The starting design is a 93-residue helical minibinder set against a VRR-NUC domain-containing protein from Gemmata massiliana, possibly a single domain of it. The binder's second helix supplies most of the interface, with support from the first and third.

Target: MGMKIPRNVADDCLRLAGIDPLEGASESEFQAQLVREAKRLGWECYHTHDSRRSEAGFPDLVLIRGPVLIVAELKVKRNKPTAAQVKWLELFAGAGARAFHWRPENWAEIVEQLRAA

Starting design: SRSRRRRRRKLLEEVLARLRKMSPREVYNAMSAFDFKMKMIARKIFGKDREARKERARRVIRVLKALARGLSDPKLRAAVERVVAVAEYHLAQ

The two are predicted to dock like this:
Amino acid sequence: MGMKIPRNVADDCLRLAGIDPLEGASESEFQAQLVREAKRLGWECYHTHDSRRSEAGFPDLVLIRGPVLIVAELKVKRNKPTAAQVKWLELFAGAGARAFHWRPENWAEIVEQLRAA
Amino acid sequence: SRSRRRRRRKLLEEVLARLRKMSPREVYNAMSAFDFKMKMIARKIFGKDREARKERARRVIRVLKALARGLSDPKLRAAVERVVAVAEYHLAQ
């Protein structure tokens, strides 16, 4: 059974501010802002380039601070992780990393993770 | 125009009604998402035009303050005001 999904509050706030939410941000800008914040909070950051030589689905972002390892797959709009991407996140999580699929809507959670010891 | 003003007021009340049904944590998360999404959109559109990006950040702050004024629950208002503080800090940078 399909039901209409209600408009989200953040997008309605963008409309209140005179911005069409359909003008959404690119994944590269999301990555850039995330890396900027991570560096401000003391993380060493590596992002994978789209490389034909990388294993399929390897996470977009690797962050290290002290003993803590975060890996993240980043998505915008309606894009979802591929099966290979999900498998890599699960492998990293099983090895003790904090593994995430992150979207711009998760920004508060992202900041909390970056601040956590 | 009267029509535009009426539509904006209606949307504001709809957003407030939704926020009143949310927990303070959910309100904080939604307002943080709003602020961050505006920042991303503004950087994509205006890039090197710092004043245009700051104008968009000021719009976010105006909307957040209007929402805070419309929330009588002090915990919900505080959640919005936390995001106002973040937005104002970044604007001053």

Every structure and outcome here is a computed prediction, untested by experiment.

On the binder's second helix, Phe34 and Met38 cover a hydrophobic patch around target Leu14, Phe36 sits among target Phe30, Gln33, Pro104 and Trp107, and Lys37 forms salt bridges with target Asp11 and Glu105. Leu11, Leu12 and Val15 of the first helix gather around target Leu16. Each step mutates the incumbent, the best binder so far.

Step 1 combines Arg18→Asp, Phe36→Gly and Met38→Val. Arg18 pairs with target Asp12 and hydrogen-bonds to the backbone of target Arg7, Phe36 fills its site, and Met38 touches target Leu14 and Ile19. This variant is predicted to bind far worse. Asp18 pairs with target Arg7 and Val38 keeps the methionine's partners, but Gly36 holds nothing and the pose shifts. Losing the ring is a plausible cause, though the three mutations cannot be separated.

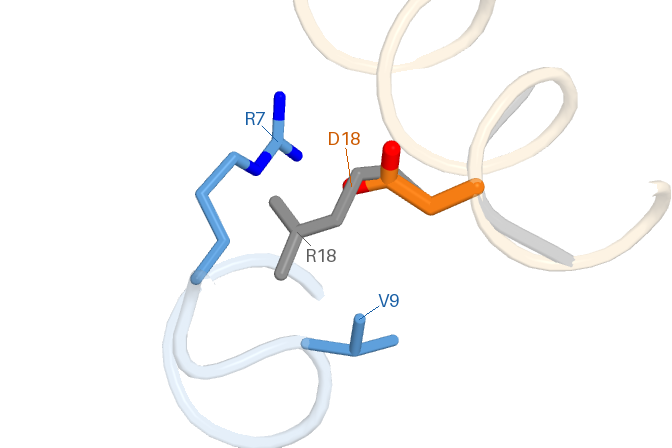
Arg18→Asp near target Arg7 and Val9, with the old side chain gray, the new one orange and target residues blue. Here and below, any dashes link polar atoms that lie close in one sampled model; a bond that most other predictions lack is treated as absent in the text.

Step 2 is Ala33→Glu, at a small second-helix residue resting against target Glu105. The takeaway is that predicted binding deteriorates sharply. Glu33 adds contact with target Ala10 but lies close to target Asp11 and Glu105, so in this setting like charges probably repel.

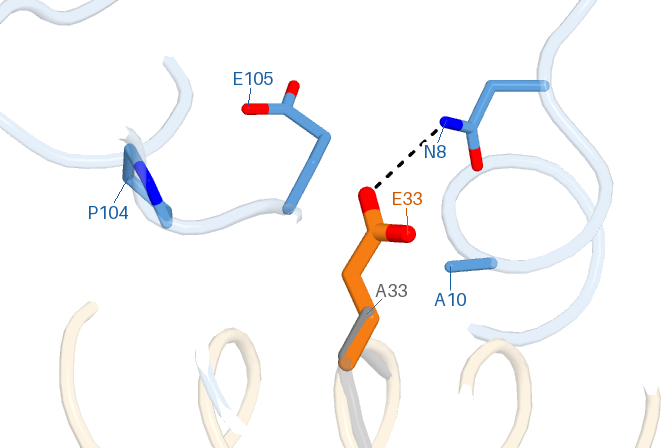
Ala33→Glu with target Asn8, Ala10, Pro104 and Glu105.

Step 3 is Met40→Ile. The methionine reaches from the second helix to target Ala25, Glu29, Phe30 and Pro104. With isoleucine, the design likely ranks far below the incumbent as a binder. Ile40 finds no lasting partner, the pose moves, and Lys37 loses target Glu105. The site seems to suit a long, flexible, nonpolar chain better than a short, branched one.

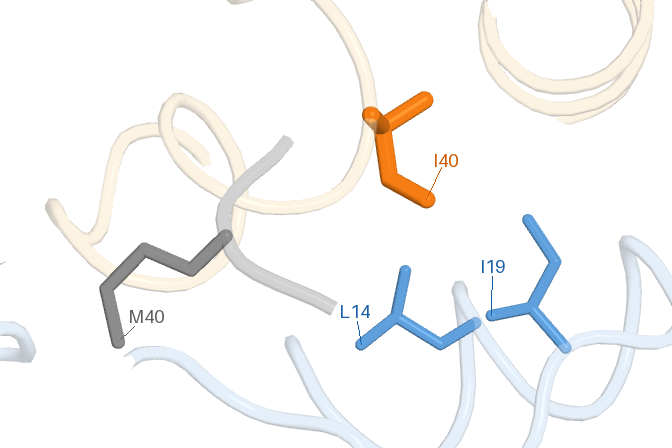
Met40→Ile with target Leu14 and Ile19.

Step 4 brings Asn29→Met, Phe36→Val and Lys37→Asn, all on the second helix. Asn29 only grazes target Ala108, while the other two hold the aromatic site and the paired salt bridges. The predicted consequence for complex formation is a large loss. Met29 finds target Ile5, but Val36 is disengaged and Asn37 just brushes target Leu14. Shortening two central side chains together may be the cause.

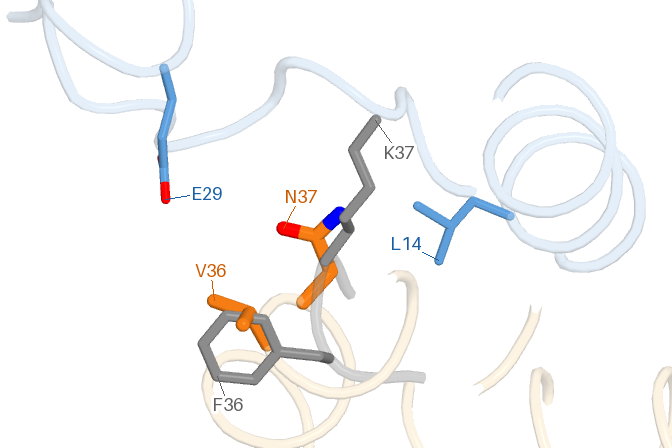
Phe36→Val and Lys37→Asn with target Leu14 and Glu29.

Step 5 is Leu11→Lys, where the leucine lies against target Asp12, Arg15 and Leu16. As far as binding goes, this is expected to be strongly detrimental. Lys11 keeps only target Leu16, and binder Met38 comes off target Leu14 and Ile19. A charged group may be a poor substitute in the leucine cluster that helps seat the binder.

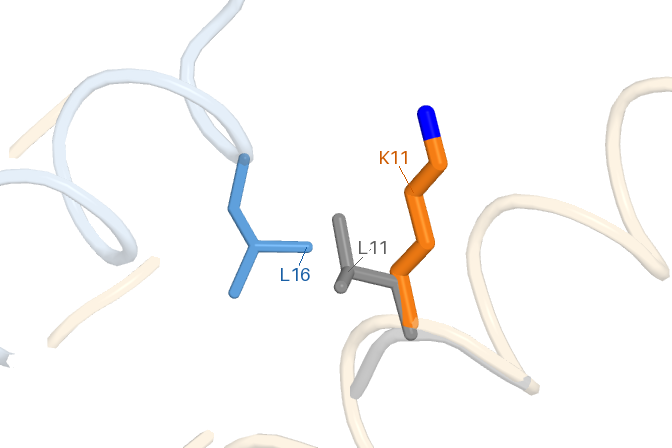
Leu11→Lys beside target Leu16.

Step 6 is Glu14→Asn, at a first-helix residue that skims target Arg7. The variant is modelled to bind about the same, and the incumbent stays. Asn14 has no persistent contact, which suggests there was little to lose here.

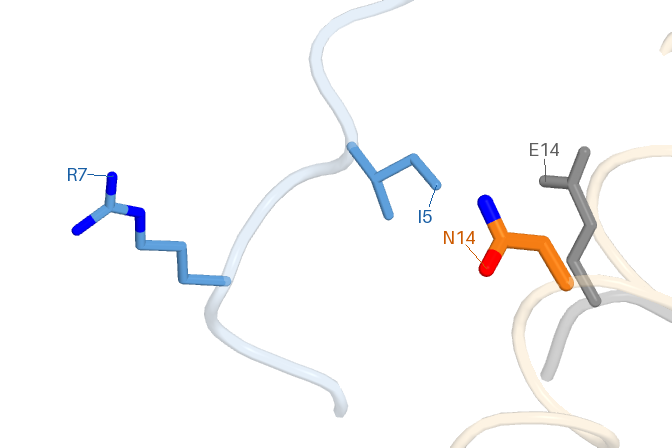
Glu14→Asn near target Ile5 and Arg7.

Step 7 is Ala33→Ile, again at the alanine next to target Glu105. Here predicted binding deteriorates, though less than with glutamate. Ile33 touches target Ala10 and Glu105. Since an uncharged replacement also costs something, bulk may be awkward here while the neighboring residues stay as they are.

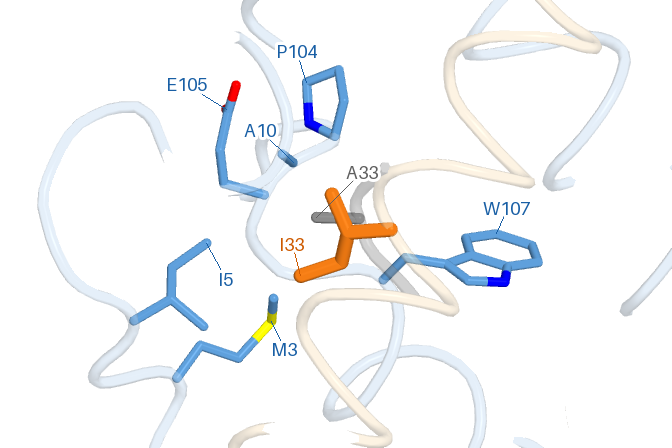
Ala33→Ile among target Ile5, Ala10, Pro104, Glu105 and Trp107.

Step 8 combines Glu14→Trp, Ala30→Met and Lys39→Gln. The originals make only glancing contacts: Glu14 with target Arg7, Ala30 with target Val9 and Ala10, and Lys39 with target Gln33. The variant likely binds far more weakly than the incumbent. Met30 settles onto both of the alanine's partners, Trp14 grazes target Asp12, and Gln39 is free. These contacts do not explain the loss.

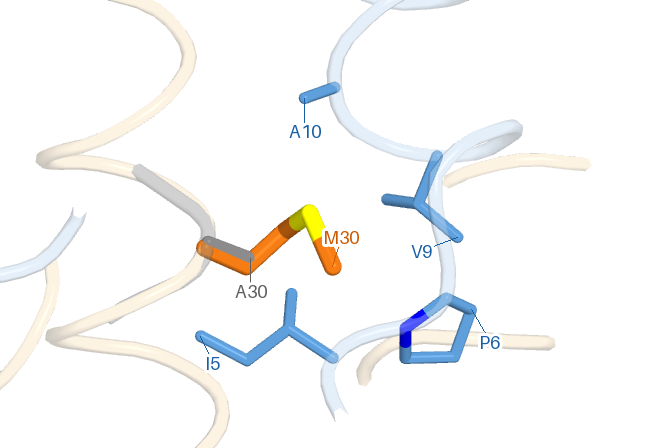
Ala30→Met with target Ile5, Pro6, Val9 and Ala10.

Step 9 is Arg43→Tyr, replacing a second-helix positive charge that lies near target Arg36. The computed consequence is a large loss of binding. Tyr43 leans on target Gln33, while binder Arg25 loses its salt bridge to target Glu112 and binder Phe34 leaves target Ala17. Any relief from repulsion seems outweighed by disturbance elsewhere.

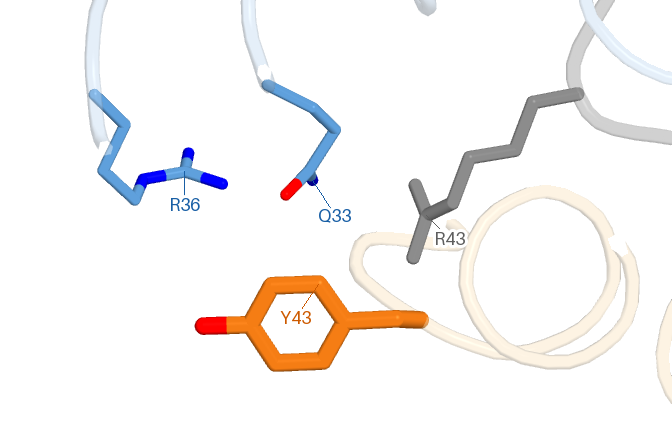
Arg43→Tyr beside target Gln33 and Arg36.

Step 10 is Asp35→Leu, at a second-helix residue with no regular target partner. For binding, the mutation is predicted to be beneficial, and it is carried into a new incumbent. Leu35 makes no lasting contact either, but binder Met22, Ile41 and Lys44 gain target Val9, Pro21 and Gly24 respectively, while Met38 and Ile41 give up target Leu14. The benefit looks indirect, perhaps because leucine favors a helix more than aspartate does.

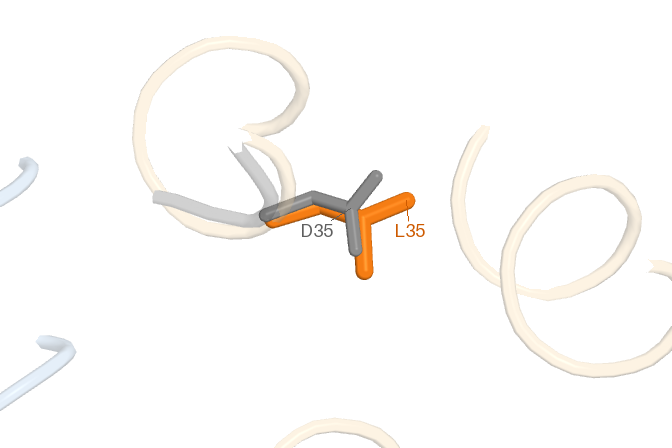
Asp35→Leu, with no target residue near enough to draw.

Step 11 is Ile41→Phe. The isoleucine now lies against target Ile19 and Pro21, in a loop. This variant is predicted to bind worse. The ring reaches target Leu14, Ile19, Gly24 and Ala25, but binder Arg59 loses its hydrogen bond to the backbone of target Gly18, and Lys44 and Arg56 also leave the loop. The extra bulk may displace its neighbors.

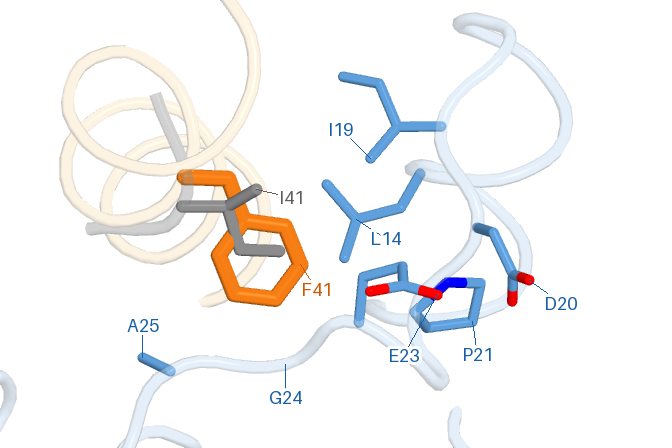
Ile41→Phe with target Leu14, Ile19, Pro21, Gly24 and Ala25.

Step 12 joins Asn29→Leu, Lys37→His and Met40→Lys. Asn29 touches target Ala108, Lys37 bridges target Asp11 and Glu105, and Met40 meets target Glu29, Phe30 and Pro104. The takeaway is a steep fall in predicted binding. Leu29 and His37 end up by target Pro6 and Arg7, Lys40 is unengaged, and binder Phe36 loses target Phe30. Giving up both the salt bridges and the methionine probably unseats the helix.

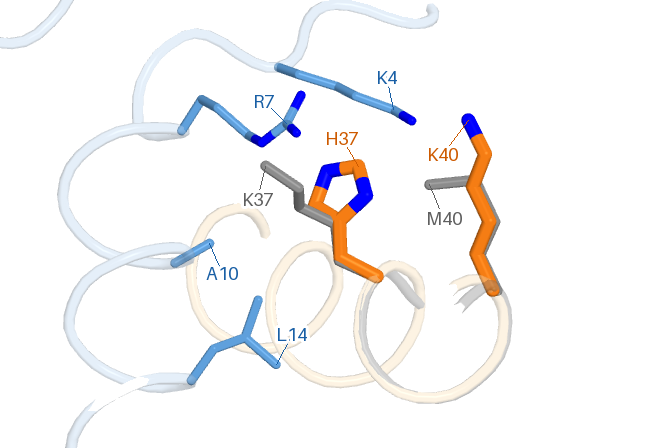
Lys37→His and Met40→Lys with target Lys4, Arg7, Ala10 and Leu14.

Step 13 combines Val15→Gly, Phe36→Ile and Lys37→Phe. Val15 lightly contacts the target helix bearing Cys13 and Leu16, while Phe36 and Lys37 occupy their usual sites. The design likely ranks far below the incumbent as a binder. No reliable arrangement of the complex emerges, so new contacts cannot be read and no single mutation can be blamed.

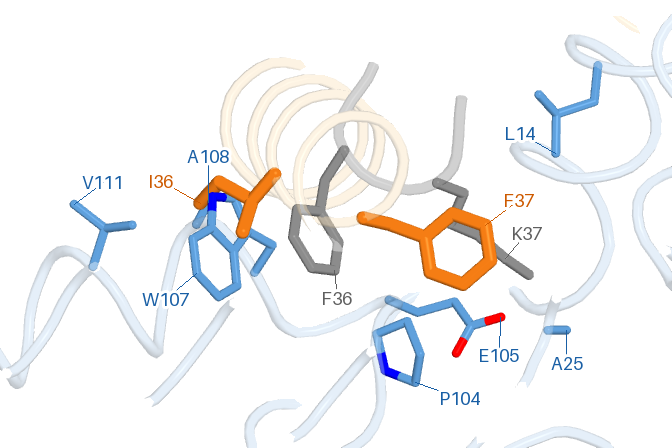
Lys37→Phe and Phe36→Ile overlaid on the incumbent's pose, with target Leu14, Pro104, Glu105 and Trp107.

Step 14 brings Lys37→Trp, Ile45→Leu and Arg59→Gln. Lys37 holds its two acidic partners, Ile45 touches target Glu23, and third-helix Arg59 hydrogen-bonds to the backbone of target Ala17 and Gly18. The expected effect on complex formation is a large loss. Trp37 spreads over target Leu14, Gly24, Ala25 and Pro104, Leu45 is detached, and Gln59 keeps only the bond to Ala17. Added nonpolar contact apparently fails to repay the lost polar interactions.

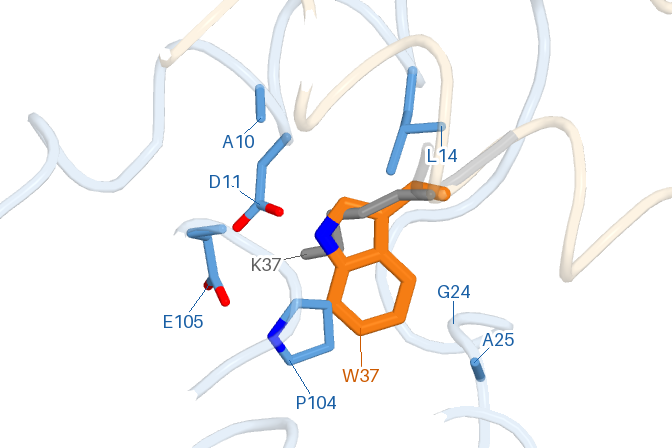
Lys37→Trp with target Asp11, Leu14, Gly24, Ala25, Pro104 and Glu105.

Step 15 combines Ser32→Gly, Ala33→Glu and Lys39→Leu on the second helix. Ser32 grazes target Ala108, Ala33 rests on target Glu105, and Lys39 has no stable partner. As far as binding goes, the set is predicted to be beneficial, and all three join Leu35 in the new incumbent. Gly32 lies lightly against the target around Pro104 and Ala108, Glu33 hydrogen-bonds to target Asn8, and Leu39 meets target Trp107. Binder Arg25 and Tyr28 engage target Glu109, while Lys37 releases target Glu105.

Ala33→Glu alone was costly in step 2, so its surroundings evidently matter. Glycine may let the helix settle where the glutamate finds a partner, and leucine suits a tryptophan surface, but the credit belongs to the group.

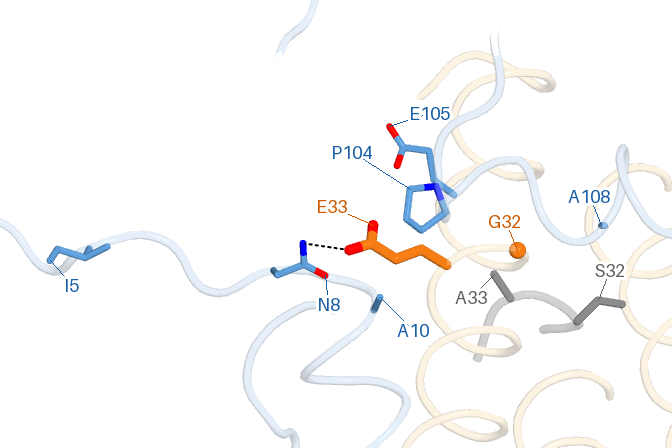
Ala33→Glu and Ser32→Gly with target Asn8, Ala10, Pro104, Glu105 and Ala108.

Step 16 joins Asn29→Thr, Phe36→Ile and Arg43→His. Asn29 now touches target Glu105, Phe36 has added target Ala25 to its site, and Arg43 lies against target Arg36. This variant is modelled to bind far worse. None of the new side chains keeps hold of the target, and binder Arg25 and Tyr28 lose their bonds to target Glu109. The missing ring is again a suspect.

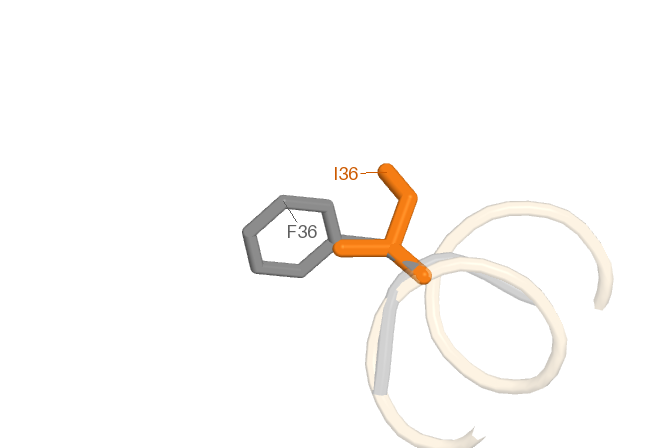
Phe36→Ile, with no target residue within drawing range.

Step 17 is Leu19→Tyr, at a first-helix residue in slight contact with target Val9. Predicted binding deteriorates greatly. Tyr19 presses on target Val9 and Cys13, but binder Met22 loses Val9 and Arg25 loses target Glu109. The larger side chain may act as a wedge.

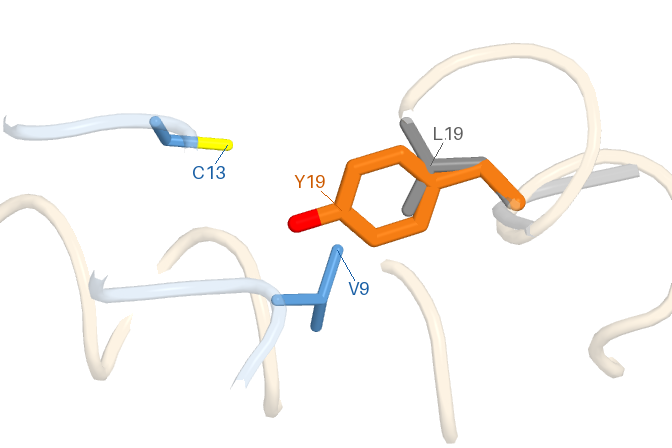
Leu19→Tyr against target Val9 and Cys13.

Step 18 is Phe36→Leu alone, replacing the ring held among target Ala25, Phe30, Gln33, Pro104 and Trp107. With it, the design likely binds far more weakly than the incumbent. Leu36 makes no sustained contact, and binder Tyr28 comes away from target Ala108 and Glu109. This isolates position 36: hydrophobicity seems insufficient without a broad, flat ring, in keeping with the glycine, valine and isoleucine variants.

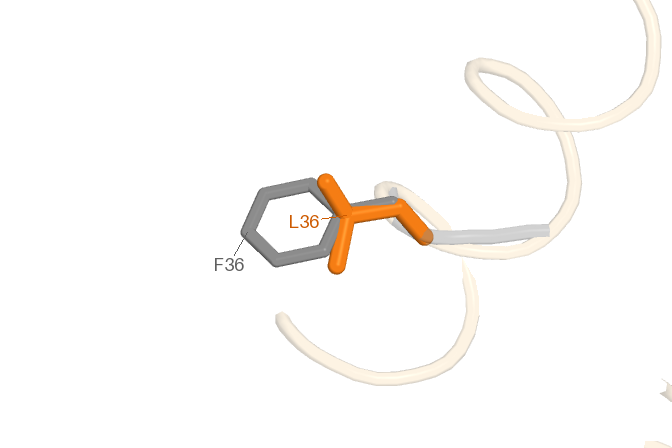
Phe36→Leu, with no target residue close enough to show.

Step 19 is Lys44→Glu, at a second-helix lysine paired with target Glu29. The predicted consequence is no real difference, and the incumbent stays. Glu44 has no regular partner, and nearby hydrophobic contacts reshuffle. The salt bridge probably contributes little, as is common for exposed ion pairs.

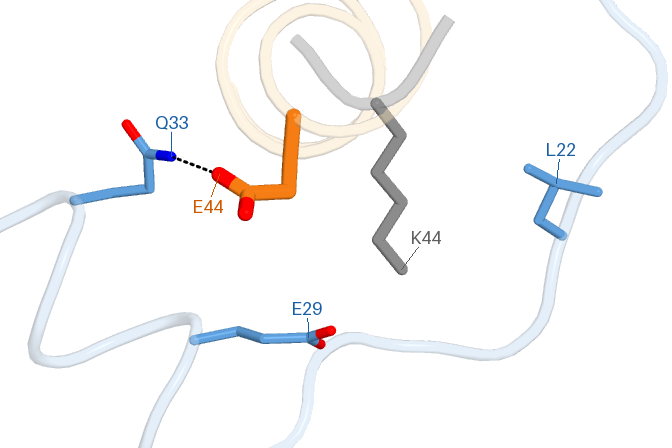
Lys44→Glu near target Leu22, Glu29 and Gln33.

The best design overall comes from step 15 and carries Ser32→Gly, Ala33→Glu, Asp35→Leu and Lys39→Leu. It is predicted to bind far better than the start, with a confidently modelled interface.

Final design: SRSRRRRRRKLLEEVLARLRKMSPREVYNAMGEFLFKMLMIARKIFGKDREARKERARRVIRVLKALARGLSDPKLRAAVERVVAVAEYHLAQ

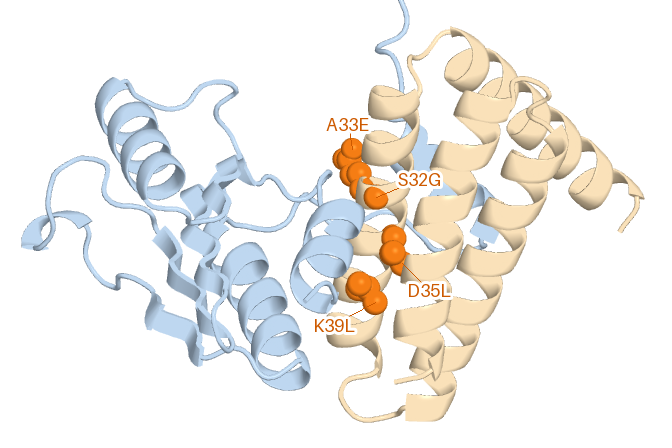
The final complex, target pale blue and binder pale orange, with side chains that differ from the start as orange spheres.

Against this target, the predictions favor an interface carried by the binder's second helix. Position 36 wants a phenylalanine beside target Phe30, Pro104 and Trp107, and position 40 a flexible methionine. Phe34, Met38 and a moderately sized Ile41 cover the patch around target Leu14 and Ile19, while Leu11 lies against target Leu16. Leu35 and Leu39 both meet target Trp107 in the final model, where the fourth helix also contributes, with Tyr89 and His90 hydrogen-bonding to target Glu37 and Trp107.

Among polar residues, the predictions favor keeping Lys37 opposite target Asp11 and Arg18 opposite target Asp12, although neither is tested alone. Glu33 is favored only in the company of Gly32, Leu35 and Leu39, and positions 14 and 44 tolerate the polar single mutations tried. The changes to avoid are smaller aliphatic residues at 36, isoleucine at 40, lysine at 11, and aromatic rings at 19, 41 or 43, where new local contacts come at the expense of established ones.